An arginine on a helix of the target, a Cupin 2 conserved barrel domain-containing protein, stood out at this site, flanked by glutamates and facing the antibody's light chain. Neighbouring loops and strands offered more acidic side chains and exposed backbone.

Target sequence: MTTNNLYTLADRLLEQAREARAGRASETVRGHGDRLRETVIALLAGQALNDHESPGEATLQVLRGEVRLTVPAGPDGTGGGEAALVAGDRTDIPPMRHGLSADTDAVVLLTVAL

Starting antibody Fv: VH: QVQLQESGPGLVKPSETLSLTCTVSGFSARQYLIHWVRQAPGKGLEWLGVIFTSGSTSYNTPFTSRLTISVDTSKNQFSLKLSSVTAADTAVYYCARMYKGSLDHWGQGTLVTVSS VL: EIVLTQSPDFQSVTPKEKVTITCRASQSVYKNLHWYQQKPDQSPKLLIKHATYLQSGIPSRFSGSGSGTDFTLTINSLEAEDAATYYCQQSYARLLTFGQGTKLEIK

A model of the two together, with the target as the first chain:
Amino acid sequence: MTTNNLYTLADRLLEQAREARAGRASETVRGHGDRLRETVIALLAGQALNDHESPGEATLQVLRGEVRLTVPAGPDGTGGGEAALVAGDRTDIPPMRHGLSADTDAVVLLTVAL
Amino acid sequence: QVQLQESGPGLVKPSETLSLTCTVSGFSARQYLIHWVRQAPGKGLEWLGVIFTSGSTSYNTPFTSRLTISVDTSKNQFSLKLSSVTAADTAVYYCARMYKGSLDHWGQGTLVTVSS
Amino acid sequence: EIVLTQSPDFQSVTPKEKVTITCRASQSVYKNLHWYQQKPDQSPKLLIKHATYLQSGIPSRFSGSGSGTDFTLTINSLEAEDAATYYCQQSYARLLTFGQGTKLEIK
């Protein structure tokens, strides 16, 4: 049994992000050889991750700060939008392309089931 | 070179709308957060608001009813409008870029005087 | 609203001496505290980011320390060109705030 304190990890990742050229840092806490993957990602304010499609079912949970999850409109012009999320919020990640940006320094838990 | 330059009229009459433009170069307007800050003569810095890369905004509480911040990414320009101005709105107005959580580049500032 | 209180408001200082300016936040801002220098008739200039990180191009005589609510800007060997007003600013919340400023003058 392995126990991680996500807030201790979040603070460490924010420090790494402050030193990193890209203003972000991440650590996989579950994922090597597993079908369920969990990654903690720190982003400094104003930084973003490019639009990606999820390889499987995914959720996003905010540990620190404030982020925005964006989904472009579908081919028929429907389904696009934006959700502002704060620490304590959790959301499903839609199966289509999505982007993530930090409104403040932020840390999220990304969970993916393959 | 990263540069920001504020422009607009230096004199605005009371009750009218103050309108400023921040022209940026050396980076794309869609990539960075732009904050507006003002400084009344002899006073400290006052944060006005921000426009996020999504196009959403957040305004300082006293200004929520009077302030509009916008962007035209095709022109690399940000705009600030402050309605119903009074003499208390006389200040140097700055735009500033946020990068990695801090305001790393500032414009030169432009003085706006509110007077009859 | 997170209030930042600087101390002192004003200090007359001698070249070559060590100068310390403090900033106290009304609640924890963790490491989300930044320092700016403003000379007369100029724009603010970023000195220190995230409490302790020296901005590129800033002389090494400047340093920052602290986390949570108590922060310090230090100038280890003051130069004449360091006469300016210094501001702390927090970015922990979306509503940014600045300290009231600390003015340094050279004796």
């Amino acid at each position: 049994m392995t126990t991680n304190n996500l807030y201790t990890l979040a603070d460490r990742l924010l420090e790494q992000a402050r030193e990193a050229r890209a203003g972000r840092a991440s650590e996989t806490v579950r994922g090597h050889g597993d079908r369920l993957r969990e990654t903690v990602i720190a982003l400094l304010a104003g930084q973003a991750l490019n639009d990606h499609e999820s390889p499987g079912e995914a959720t996003l949970q905010v540990l620190r700060g404030e982020v925005r999850l964006t989904v472009p409109a579908g081919p028929d012009g429907t389904g696009g939008g934006e959700a502002a999320l704060v620490a304590g919020d959790r959301t499903d990640i839609p199966p289509m392309r999505h982007g993530l940006s930090a409104d403040t320094d932020a840390v999220v838990l990304l969970t993916v089931a393959l | 070179q990263v540069q920001l330059q504020e422009s607009g009229p230096g004199l605005v009459k009371p009750s009218e709308t103050l309108s400023l433009t921040c022209t940026v170069s050396g980076f794309s307007a869609r990539q960075y957060l732009i904050h507006w800050v003002r400084q009344a003569p002899g006073k400290g810095l006052e944060w006005l608001g921000v426009i996020f890369t999504s196009g959403s905004t957040s305004y300082n509480t006293p200004f929520t009813s009077r302030l509009t911040i916008s962007v035209d990414t095709s022109k690399n320009q940000f705009s600030l409008k402050l309605s119903s101005v009074t003499a208390a709105d006389t200040a140097v107005y700055y735009c500033a870029r946020m990068y990695k959580g801090s305001l790393d580049h500032w414009g030169q500032g432009t003085l706006v005087t509110v007077s009859s | 609203e997170i209030v930042l209180t600087q101390s002192p408001d004003f200090q007359s200082v001698t070249p070559k001496e060590k100068v310390t300016i403090t900033c106290r936040a009304s609640q924890s801002v963790y490491k989300n505290l930044h320092w700016y220098q403003q000379k007369p008739d100029q724009s603010p200039k970023l000195l220190i980011k995230h409490a302790t990180y020296l901005q590129s191009g800033i002389p090494s005589r400047f340093s920052g320390s602290g986390s949570g609510t108590d922060f310090t800007l230090t100038i280890n060997s003051l130069e004449a060109e360091d006469a300016a007003t210094y501001y702390c600013q927090q970015s922990y919340a979306r509503l940014l705030t600045f300290g009231q400023g600390t003015k340094l003058e050279i004796k």

Numbering ran sequentially along each chain. Binder residues carry H: (heavy) or L: (light), and target residues have no prefix. All structures and effects on binding were computational judgments from a predicted interface, not measurements.

## Design 1: H:Q31N

H:Gln31, in CDR-H1, only grazed Gly46. H:Q31N was predicted to strengthen binding, and this design became the current lead. The shorter amide brushed Gly46 just as lightly, so the contacts did not explain the gain.

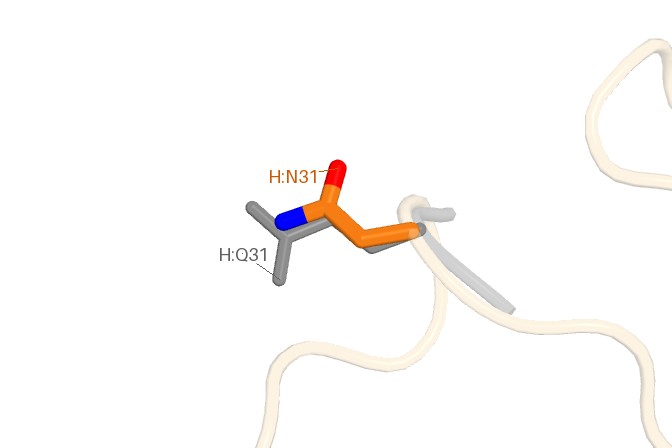
H:Q31N, with the old side chain gray and the new one orange; target residues, blue in close-ups, were too distant to draw. These views use one predicted model apiece and draw its polar contacts as dashes; only those that persist from model to model count as bonds in the text.

## Design 2: L:K31W

L:Lys31, in CDR-L1, lay against the helical arginine, Arg18. With L:K31W swapped in, the Fv ended up a far weaker predicted binder, and the lead stood. No reliable placement emerged, perhaps because the rigid indole could not fit where a flexible lysine had.

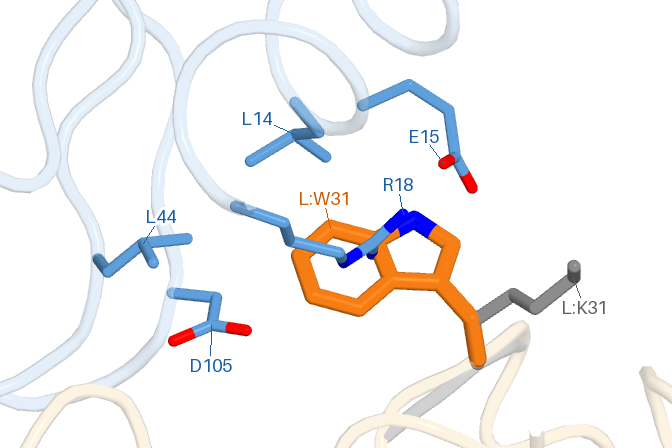
L:K31W laid onto the earlier pose, beside Glu15, Arg18, Leu44 and Asp105.

## Design 3: L:H50S

L:His50, in CDR-L2, also rested on Arg18. Placed in the current lead, L:H50S shifted computed binding very unfavorably and was dropped. The binding geometry became uncertain; serine was probably too small to replace the ring's surface against the arginine.

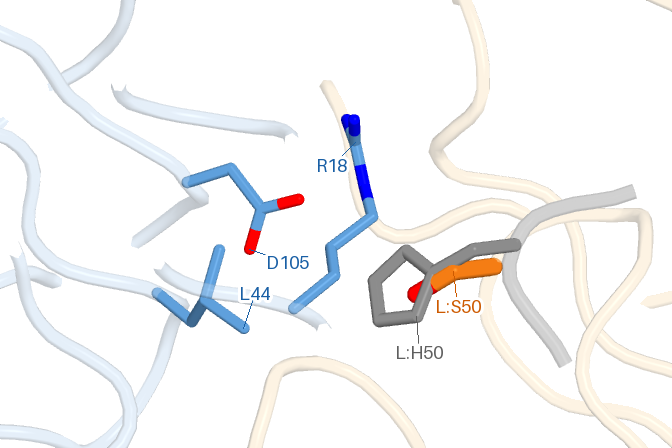
L:H50S with Arg18, Leu44 and Asp105.

## Design 4: H:S56R

The hydroxyl-bearing H:Ser56, in CDR-H2, hydrogen-bonded to Glu82. H:S56R greatly weakened predicted binding and was not kept. The complex could not be modelled with confidence. Although arginine can pair with glutamate, its length and the nearby positive Arg68 may have counted against it.

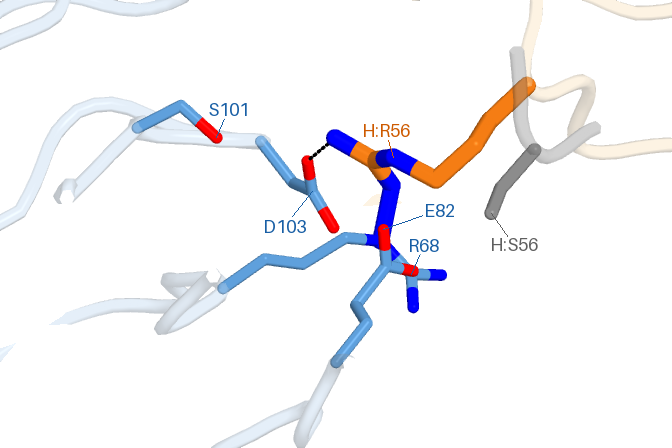
H:S56R with Arg68, Glu82, Ser101 and Asp103.

## Design 5: H:F52I and L:Y53D

H:Phe52, in CDR-H2, leaned on Asp103, while L:Tyr53, in CDR-L2, hydrogen-bonded to Glu15 and Glu19 and lay across Arg18 and Glu19. Swapping in H:F52I and L:Y53D gave a much weaker predicted binder with no dependable orientation, and neither was retained. Losing the phenyl ring or bringing an acid toward the glutamates could each have hurt, but the pair did not separate these causes.

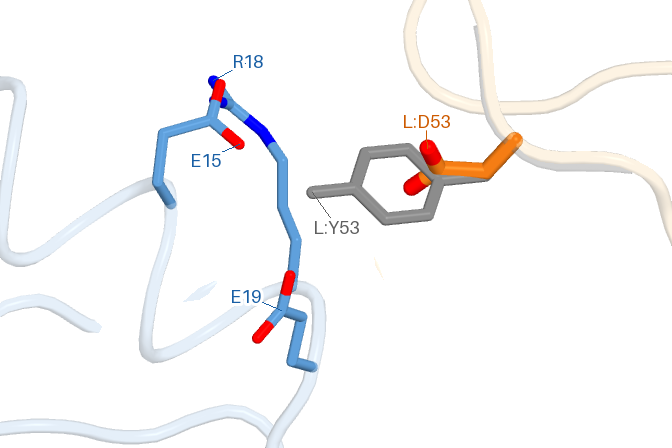
L:Y53D laid onto the earlier pose, beside Glu15, Arg18 and Glu19.

## Design 6: H:F52A

H:F52A cut the side chain that met Asp103 back to a methyl group. In the current lead, it moved expected binding sharply downward and was set aside. No trustworthy contacts could be read, but this single substitution suggested that the ring supplied important packing surface.

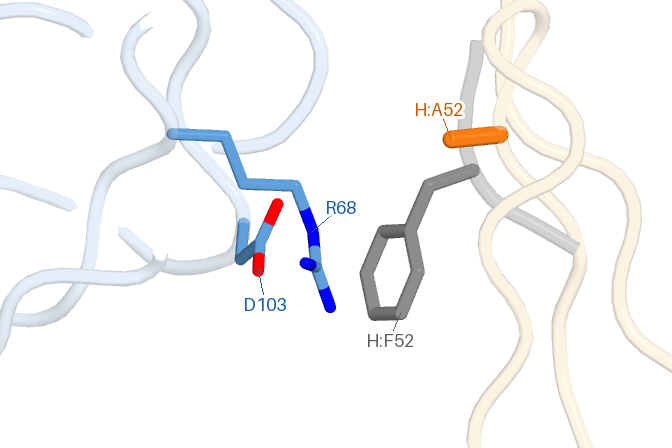
H:F52A laid onto the earlier pose, beside Arg68 and Asp103.

## Design 7: H:F52D

H:F52D replaced the same ring, next to Asp103, with a carboxylate. It weakened modelled binding severely, so phenylalanine stayed. The Fv again lacked a convincing position. Repulsion from Asp103 was possible, but loss of the ring was the simpler inference, being common to isoleucine, alanine and aspartate.

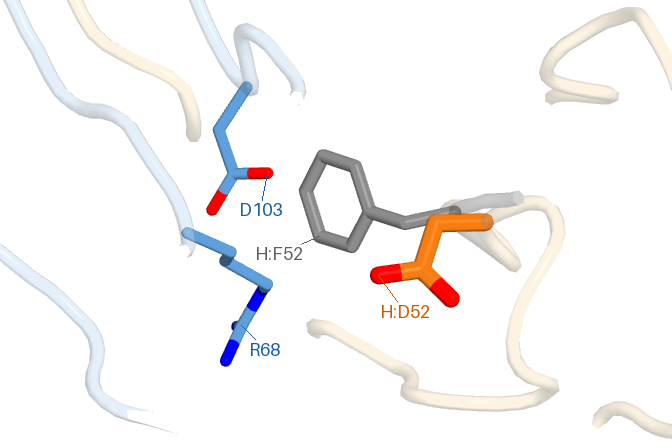
H:F52D laid onto the earlier pose, beside Arg68 and Asp103.

## Design 8: H:S54D and L:Y53R

H:Ser54, in CDR-H2, hydrogen-bonded to Glu82, as L:Tyr53 did to Glu15 and Glu19. With H:S54D and L:Y53R, the Fv came out a far weaker binder in the prediction, and the lead was unchanged. Its placement was unreliable. An acid facing Glu82 was a plausible liability, though this design alone could not assign blame.

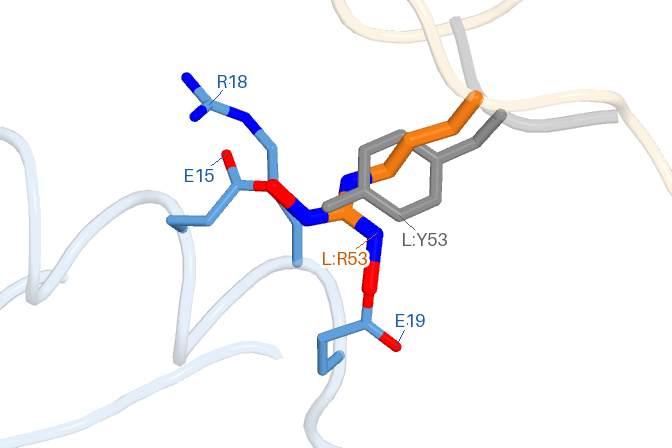
L:Y53R with Glu15, Arg18 and Glu19.

## Design 9: H:S56D

H:S56D altered the other serine bonded to Glu82. Introduced into the current lead, it shifted predicted binding strongly for the worse and was discarded. The interface was left poorly defined. Aspartate probably repelled Glu82, and since arginine had also fared badly, the position seemed to need a small, neutral hydrogen-bond donor.

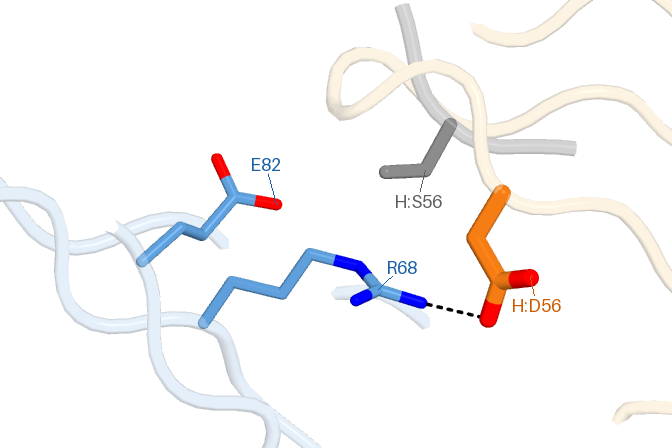
H:S56D with Arg68 and Glu82.

## Design 10: L:N32Q and L:A93T

L:Asn32, in CDR-L1, sat against Asp105, and L:Ala93, in CDR-L3, skimmed Thr104. Together, L:N32Q and L:A93T strengthened computed binding, and both joined H:Q31N in the current lead. Glutamine still met Asp105, and threonine still scarcely reached Thr104. Slightly larger polar side chains may have fitted more closely, but the contacts showed no clear cause and neither substitution could be credited alone.

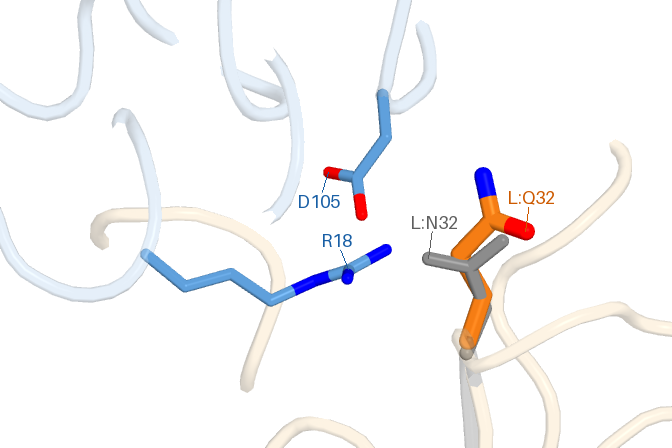
L:N32Q with Arg18 and Asp105.

## Design 11: L:R94M

L:Arg94, in CDR-L3, packed against Glu66 and Asp103 and formed salt bridges with them, despite the like charge of Arg68 nearby. Swapping in L:R94M left a much weaker predicted binder, so arginine remained. No credible bound arrangement was found. Methionine is long but uncharged, which suggested that the salt bridges had outweighed any repulsion from Arg68.

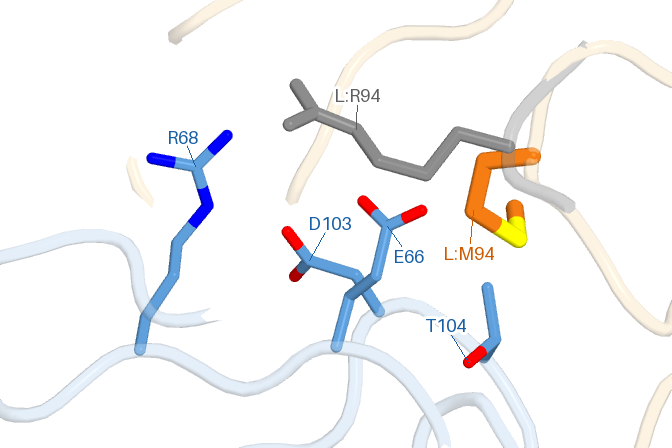
L:R94M laid onto the earlier pose, beside Glu66, Arg68, Asp103 and Thr104.

## Design 12: H:Y99L

H:Tyr99, in CDR-H3, made only glancing contact with Arg21, Ala45 and Gln47. Placed in the current lead, H:Y99L caused a large unfavorable shift in modelled binding and was rejected. The Fv's position became doubtful, which such light contacts did not explain. The ring may instead have supported the loop's shape.

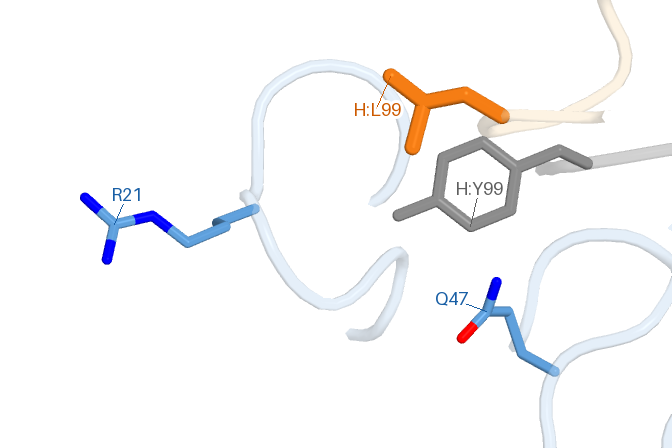
H:Y99L with Arg21 and Gln47.

## Design 13: L:Y53R

L:Tyr53 covered Glu15, Arg18 and Glu19 and hydrogen-bonded to the glutamates. On its own, L:Y53R left predicted binding about unchanged, and the lead kept tyrosine. Arginine formed salt bridges with Glu15 and Glu19 and still lay against Arg18 and Glu19. Elsewhere, L:His50 gained a hydrogen bond to Arg18, while H:Lys100 lost its bond to the Arg21 backbone, so the changes may have balanced. This pointed to H:S54D as the likelier problem in design 8, although the lead had changed since then.

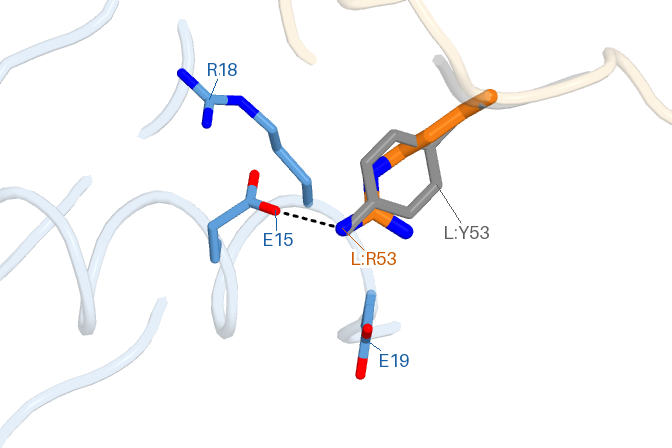
L:Y53R beside Glu15, Arg18 and Glu19.

## Design 14: H:K100D and L:R94I

H:Lys100, in CDR-H3, hydrogen-bonded to the backbone of Ala20 and Arg21 and nestled against Arg21, Gly23 and Leu44; L:Arg94 paired with Glu66 and Asp103. With H:K100D and L:R94I swapped in, the Fv was expected to bind far more weakly, and neither went forward. No secure pose resulted. Aspartate lacks lysine's reach and donor group, and isoleucine cannot form salt bridges, so either could have contributed.

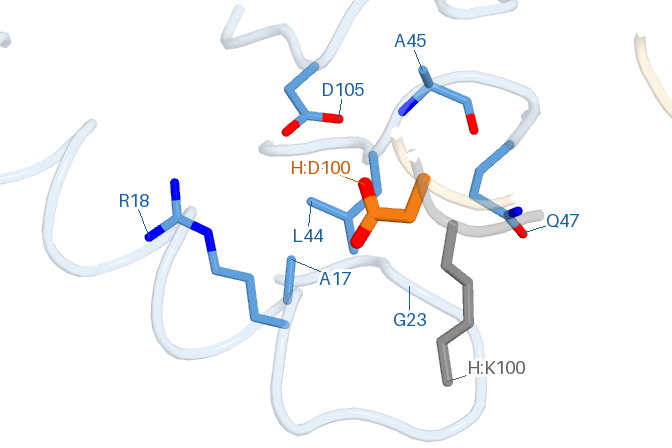
H:K100D laid onto the earlier pose, beside Arg18, Gly23, Leu44 and Ala45.

## Design 15: H:L33M

H:Leu33, in CDR-H1, rested against Gly46. Placed in the current lead, H:L33M shifted predicted binding favorably and was kept. Methionine packed against Asp103 instead, its unbranched, flexible chain probably reaching toward the patch already engaged by H:Phe52 and L:Arg94.

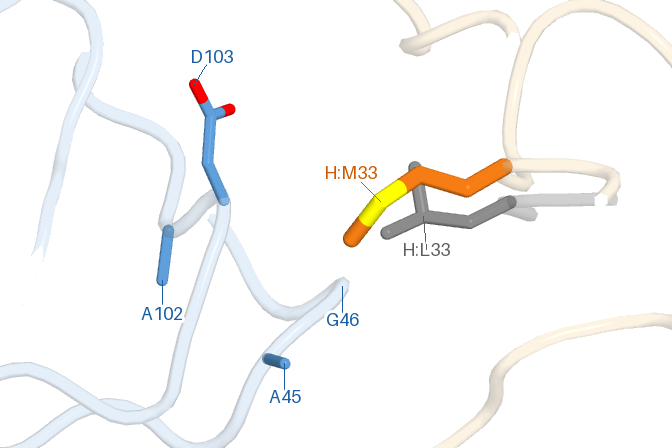
H:L33M with Ala45, Gly46, Ala102 and Asp103.

## What the predictions favored

Design 15 was the best overall, carrying H:Q31N, H:L33M, L:N32Q and L:A93T. It ranked far above the start in predicted binding, and its interface was modelled with moderate confidence.

Final Fv: VH: QVQLQESGPGLVKPSETLSLTCTVSGFSARNYMIHWVRQAPGKGLEWLGVIFTSGSTSYNTPFTSRLTISVDTSKNQFSLKLSSVTAADTAVYYCARMYKGSLDHWGQGTLVTVSS VL: EIVLTQSPDFQSVTPKEKVTITCRASQSVYKQLHWYQQKPDQSPKLLIKHATYLQSGIPSRFSGSGSGTDFTLTINSLEAEDAATYYCQQSYTRLLTFGQGTKLEIK

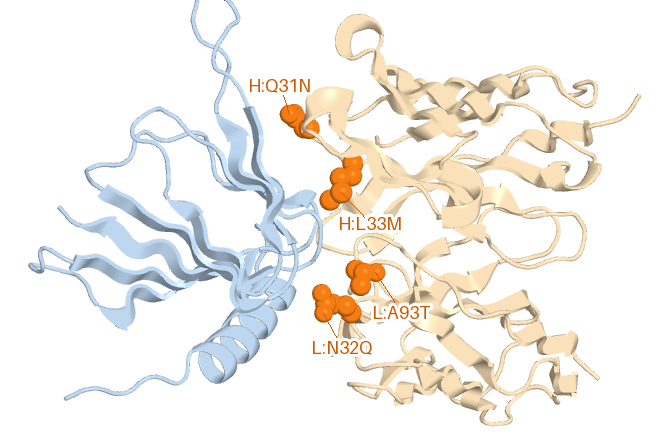
The final complex, with the target pale blue, the binder pale orange and side chains that differ from the start as orange spheres.

Around Asp103, the predictions favored an aromatic ring at H:Phe52, a flexible side chain at H:Met33 and a positive charge at L:Arg94 that also reached Glu66. Glu82 suited the small neutral donors H:Ser56 and, less directly tested, H:Ser54. On the helix, Arg18 was best met by slender L:Lys31 and the ring of L:His50, while Glu15 and Glu19 accepted either L:Tyr53 or L:Arg53.

In CDR-H3, the models favored keeping H:Tyr99 and the backbone-binding H:Lys100, though the lysine was never changed alone. They disfavored acids facing acidic patches, bulky replacements for L:Lys31 or H:Ser56, removal of the rings at H:Phe52, H:Tyr99 or L:His50, and loss of the L:Arg94 charge. The predicted gains all came from conservative substitutions that left those residues in place.